Substitutions in an antibody Fv against a Hyphomonas DUF4242 protein

The target is a DUF4242 domain-containing protein from Hyphomonas sp.

Target sequence: MTEQRFTIHQTGSTQELDAIHRALADEPAITAIVEESGRHYSVPDGDDLPEWTALRVYCQTDGDVAAFMDALRHRLAERLGWQVVNEVTFASF

Starting Fv, numbered sequentially along each chain: VH: EVQLVESGGGLVQPGGSLRLSCAASGLTLSDDNMRWVRQAPGKGLEWVSLIYGESLIYYADSVKGRFIISRHNSKNILYLQMNSLRAEDTAVYFCARLNRRNALDVWGQGTAVTVSA VL: DIQLTQSPSFLSASVGDRVTITCRASQGVFDLLAWYQQKPGRAPKLLIYAASSLQSGVPSRFSGSGSGTVFTLTISSLQPEDFATYYCQQNFTRSSTFGQGTKLEIK

Predicted complex (target, then binder):
Amino acid sequence: MTEQRFTIHQTGSTQELDAIHRALADEPAITAIVEESGRHYSVPDGDDLPEWTALRVYCQTDGDVAAFMDALRHRLAERLGWQVVNEVTFASF
Amino acid sequence: EVQLVESGGGLVQPGGSLRLSCAASGLTLSDDNMRWVRQAPGKGLEWVSLIYGESLIYYADSVKGRFIISRHNSKNILYLQMNSLRAEDTAVYFCARLNRRNALDVWGQGTAVTVSA
Amino acid sequence: DIQLTQSPSFLSASVGDRVTITCRASQGVFDLLAWYQQKPGRAPKLLIYAASSLQSGVPSRFSGSGSGTVFTLTISSLQPEDFATYYCQQNFTRSSTFGQGTKLEIK
């Protein structure tokens, strides 16, 4: 078992990310989740930049965090549907 | 605005049972990571149990098999059923919420449990 | 279980002093450490989350630092209302643990 972390994030909306957060309660390998938010400075002359929200997810896995993330994506899709899972981005540190 | 209120503490003999209640207002217990934490007289804080979502339930080793955490979603009440009580279970029991920033930001006032012959 | 050891266990200080409390974890917990203040007969109150982030409504004289296994809570200028016991807590594992506490008395 190796301690690993990754993020799941969404820009603009938080609806799908909130559903995922609740579903993560059923994942025994996930030990902690920390929510963060902020803004991207991707449009220099815009004052109203879209807000991002991220879940920093901490887990204990036997293997590669990328493989865990991929398996998790598929389990979440089975439970919530791809229309939810496709609205968020999984990223490793 | 968010409030947790514990009740059901009291004096009980060893081997007895008590059920603690934690009534919540300003939050929905079924959406939150809820904890029981206890504090023996003059001692530090000790995590007891958690409930989160539909199926995530965990216990400290010292209470496993004797204590049962549950909730009533429509009444918005968290419970701790304590069976086979021992002198070392004597403590003030708090319910608390682990927020999305991974910290216990809301606590009840506590309810006292005394286990004595 | 991850053990948290606080130092000192007891501290006596004067109003205006700078106070530092240390929490050491038996293994790494990233920045998943919180600090709480508890006054006698009261529930704990969250001060610091994620090792260094100040909880809303907490005075700016409180600050936290550290990551991994060693963490500190600092009170930059001690006030009479800061008489309390202080606890660290790791929330990296589900069986989260608290330090044994640091009792701060004001001279």

All structures and binding outcomes here are computed predictions, not measurements.

The first variant pairs VL Q27G with VL R94G and ranks far lower than the starting design, which remains the baseline. VL Gln27 in CDR-L1 only grazes target Glu3, whereas VL Arg94 in CDR-L3 hydrogen-bonds to the backbone of target Glu27 and Ile30 and rests against Pro28. With the glycines, the Fv cannot be placed reliably. Losing the hold on that target loop is a plausible cause, but the two substitutions are not separated.

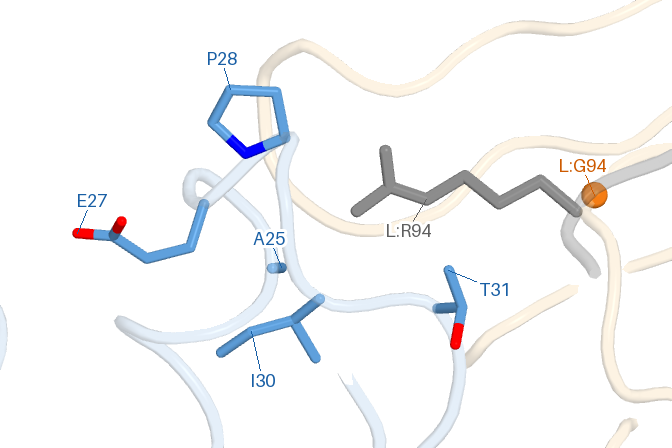
VL R94G, with the old side chain gray, the new residue orange, and target residues including Glu27, Pro28 and Ile30 blue. Each close-up shows one of several predicted models, with close polar atoms joined by dashes; the discussion ignores those that don't recur across predictions.

Combining VH R101D with VL R94L also underperforms badly in silico. VH Arg101 in CDR-H3 lies at the fringe of target Val34 and Glu35, where an aspartate might be repelled, and a leucine side chain at VL 94 cannot donate hydrogen bonds to the target loop. No dependable binding mode emerges, and either change could be responsible.

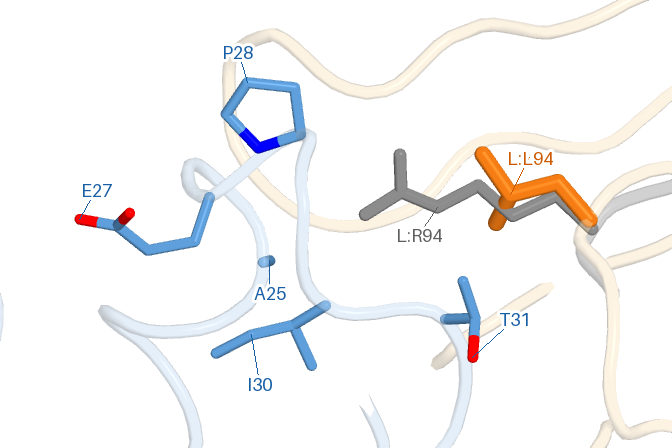
VL R94L, laid onto the baseline pose, beside target Glu27, Pro28 and Ile30.

VL F92I, in CDR-L3, is expected to reduce affinity. Like phenylalanine, isoleucine lies against target Glu3 and Tyr58 and makes a backbone hydrogen bond to target Thr31. Elsewhere, the hydrogen bond to target His21 passes from VH Tyr52 to VH Arg100. These contacts do not readily explain the drop.

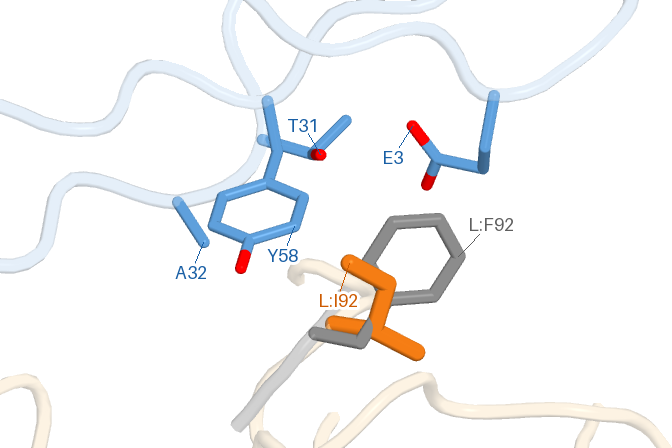
VL F92I with target Glu3, Thr31 and Tyr58.

With VH G53W, in CDR-H2, the design ranks about level with the baseline, so glycine stays. Glycine just brushes target Ala25, while tryptophan reaches His21 and Arg22 on the same helix. However, VH Tyr52 loses its hydrogen bond to target His21 and VL Arg94 comes off target Pro28, so gains and losses may cancel.

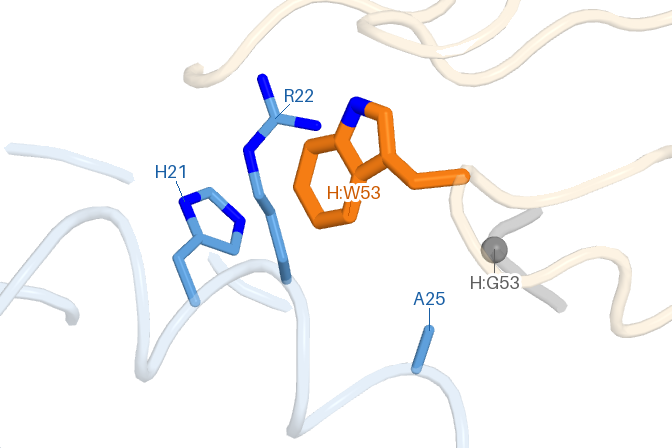
VH G53W near target His21, Arg22 and Ala25.

VL F30L ranks far lower. VL Phe30 in CDR-L1 lies across Glu3, Arg5 and Tyr58 on the target's strands, and with leucine the complex has no convincing arrangement. Hydrophobicity alone seems insufficient on this largely polar patch.

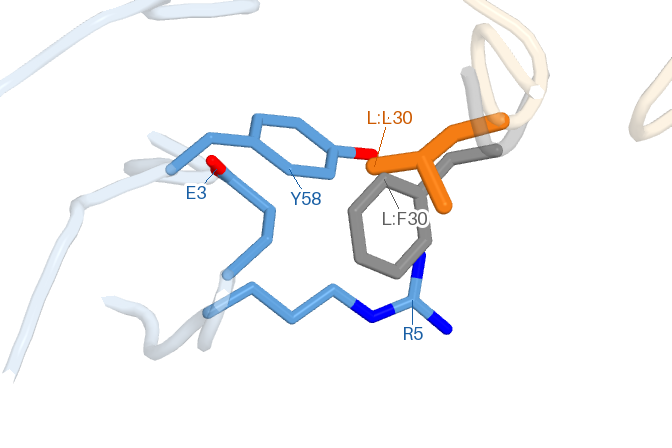
VL F30L beside target Glu3, Arg5 and Tyr58.

VL F92L outperforms the starting design in silico and becomes the baseline. Leucine preserves the packing against target Glu3 and Tyr58 and the backbone bond to target Thr31, although VH Tyr52 loses its bond to target His21. Since phenylalanine, isoleucine and leucine share the same partners here, the difference may lie in shape: leucine is smaller than phenylalanine and branches farther from the backbone than isoleucine.

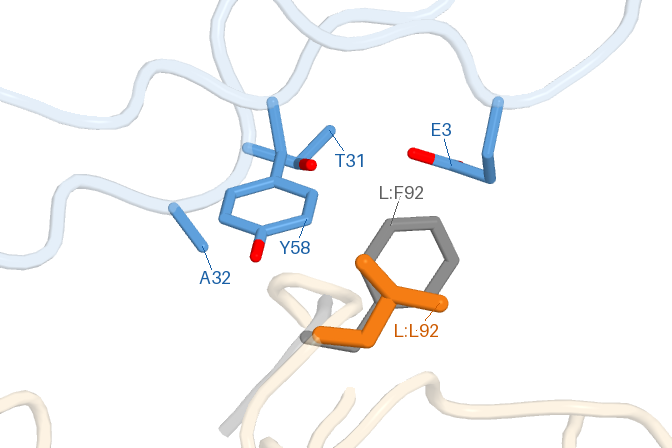
VL F92L with target Glu3, Thr31 and Tyr58.

Together, VH L56F and VL D31Q are expected to reduce affinity sharply. VH Leu56 in CDR-H2 skims target Ala25 and Pro28, and VL Asp31 in CDR-L1 forms a salt bridge with target Arg56. The variant has no trustworthy pose. Glutamine gives up the charge that bridge needs and phenylalanine might crowd the target loop, but their effects cannot be disentangled.

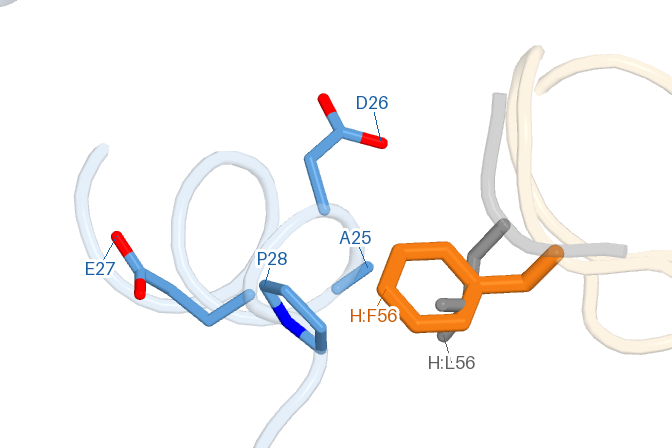
VH L56F alongside target Ala25 through Pro28.

The pair VH N99S and VL F30D ranks higher, and both substitutions enter the baseline. VH 99 in CDR-H3 makes no persistent target contact as either residue. At VL 30, phenylalanine leans on target Arg5 and Tyr58, whereas aspartate forms salt bridges with target Arg5 and Arg56 and hydrogen-bonds to Tyr58 while still lying against it. VL Leu32 also picks up target Val34. Matching a carboxylate to this basic patch is the likely benefit, though the serine may contribute indirectly.

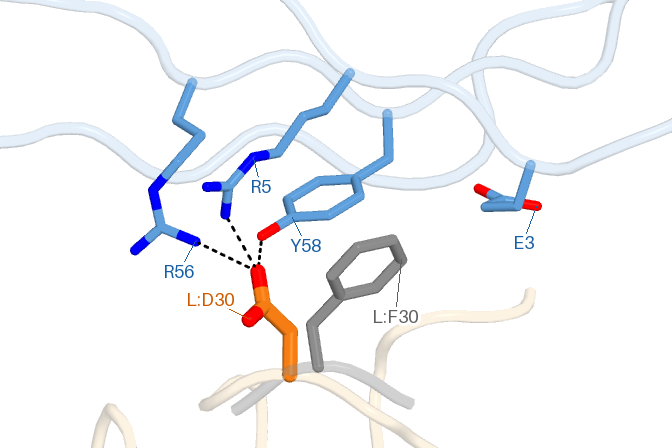
VL F30D among target Glu3, Arg5, Arg56 and Tyr58.

VL L92G underperforms this baseline by a wide margin in silico. Leucine's packing against target Glu3 and Tyr58 and its backbone bond to Thr31 give way to glancing contacts, and VL Leu32 loses target Val34. A side chain here probably both fills space and steadies CDR-L3, which glycine would leave more flexible.

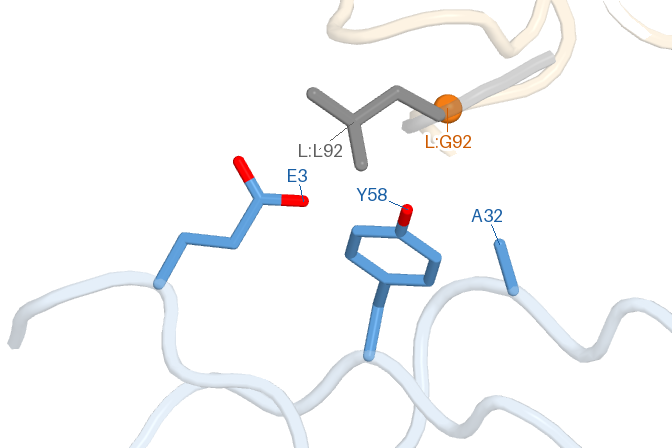
VL L92G near target Glu3, Ala32 and Tyr58.

A large reduction in affinity is expected from VL D30N. Asparagine still sits against target Tyr58, but the hydrogen bond to it and the salt bridges to target Arg5 and Arg56 disappear. Because the amide is nearly the same size as the carboxylate, this points to charge as aspartate's main contribution.

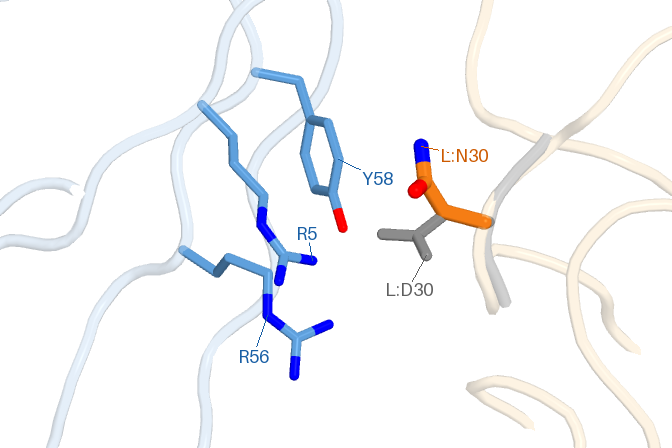
VL D30N with target Arg5, Arg56 and Tyr58.

The VL L32F variant ranks much lower. This CDR-L1 leucine nestles against target Val34 and Tyr58, and with phenylalanine the Fv finds no well-defined placement. The larger, rigid ring may not fit the available space.

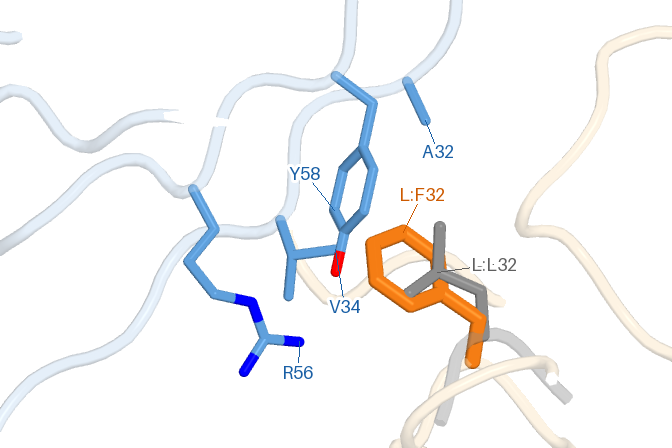
VL L32F beside target Ala32, Val34, Arg56 and Tyr58.

In CDR-H3, VH R100A is expected to reduce affinity. Arginine forms salt bridges with target Asp18 and Glu35 and lies along His21 and Glu35, spanning helix and strand. Alanine retains the main-chain hydrogen bond and packing with target Glu35 but loses the rest. That loss apparently outweighs any relief from removing a positive charge near target Arg22.

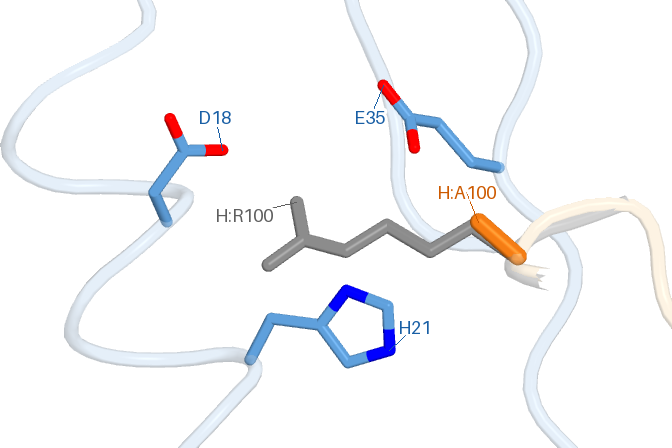
VH R100A with target Asp18, His21 and Glu35.

VH N102A, in the same loop, underperforms in silico. Asparagine rests on target Val34, whereas alanine scarcely reaches it or the neighbouring Ile33. VH Arg101 gains a hydrogen bond to the backbone of target Glu35, seemingly too little to make up for the shorter side chain.

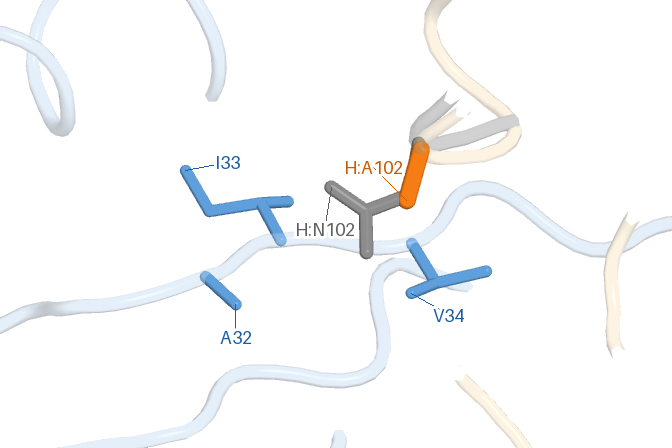
VH N102A near target Ala32, Ile33 and Val34.

VH R100S ranks lower than the baseline. Serine keeps the main-chain bond and packing with target Glu35 and adds a hydrogen bond to it, but the salt bridges and the contact with target His21 are gone. Taken with the alanine result, this suggests that the site rewards arginine's reach and charge.

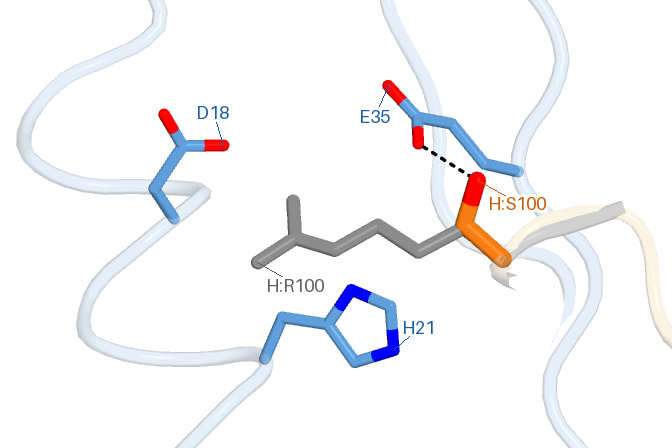
VH R100S beside target Asp18, His21 and Glu35.

VH Y52N, in CDR-H2, is expected to enhance affinity and is carried forward. In the current baseline, tyrosine again hydrogen-bonds to target His21 and sits against Ala25. Asparagine keeps only the Ala25 contact, but VH Arg100 now bonds to target His21 and VH Leu56 settles onto target Pro28. The smaller residue may help by letting its neighbours fit more closely.

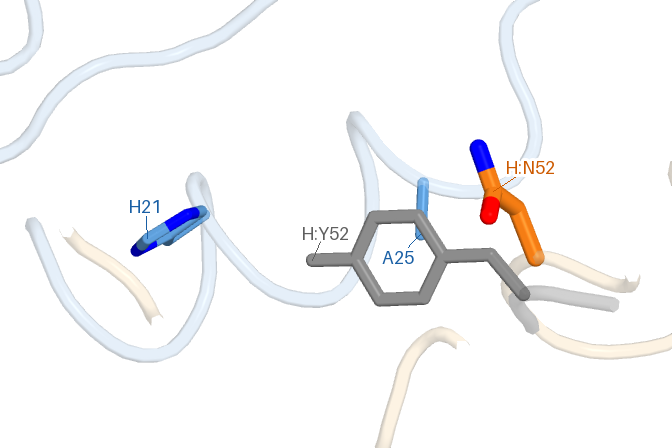
VH Y52N with target His21 and Ala25.

The best design carries VH Y52N, VH N99S, VL F30D and VL F92L. It ranks far higher than the starting Fv, although confidence in its predicted interface is only moderate.

Final Fv: VH: EVQLVESGGGLVQPGGSLRLSCAASGLTLSDDNMRWVRQAPGKGLEWVSLINGESLIYYADSVKGRFIISRHNSKNILYLQMNSLRAEDTAVYFCARLSRRNALDVWGQGTAVTVSA VL: DIQLTQSPSFLSASVGDRVTITCRASQGVDDLLAWYQQKPGRAPKLLIYAASSLQSGVPSRFSGSGSGTVFTLTISSLQPEDFATYYCQQNLTRSSTFGQGTKLEIK

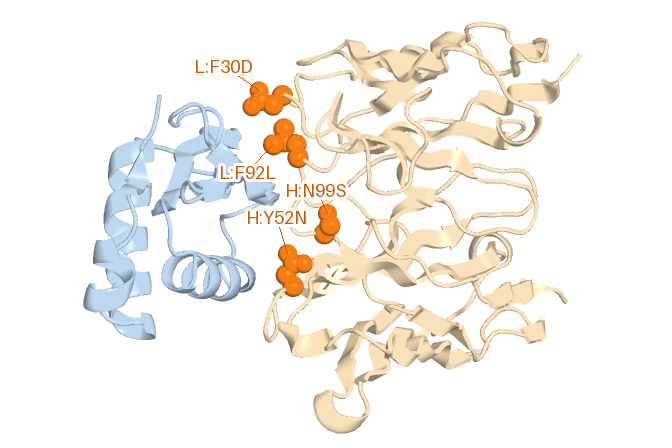
The whole final complex, with the target pale blue, the binder pale orange, and side chains that differ from the start as orange spheres.

Against this target, the predictions favor complementary charges on either side of a snugly packed centre. Aspartates at VL 30 and VL 31 suit the basic patch, pairing in the final model with target Arg5 and Arg56 respectively, and arginine at VH 100 suits target Asp18 and Glu35. Between them, leucines at VL 32 and VL 92 and asparagine at VH 102 cover the surface around target Val34 and Tyr58. Beside target Ala25, asparagine is preferred to tyrosine at VH 52. VL Arg94 bonds to the target loop's backbone and looks worth keeping, though it and VL Asp31 are tested only in paired substitutions.

The predictions argue against leucine or asparagine at VL 30, phenylalanine at VL 32, glycine or isoleucine at VL 92, and shortening VH 100 or VH 102. Added bulk at VH 53 brings no predicted gain.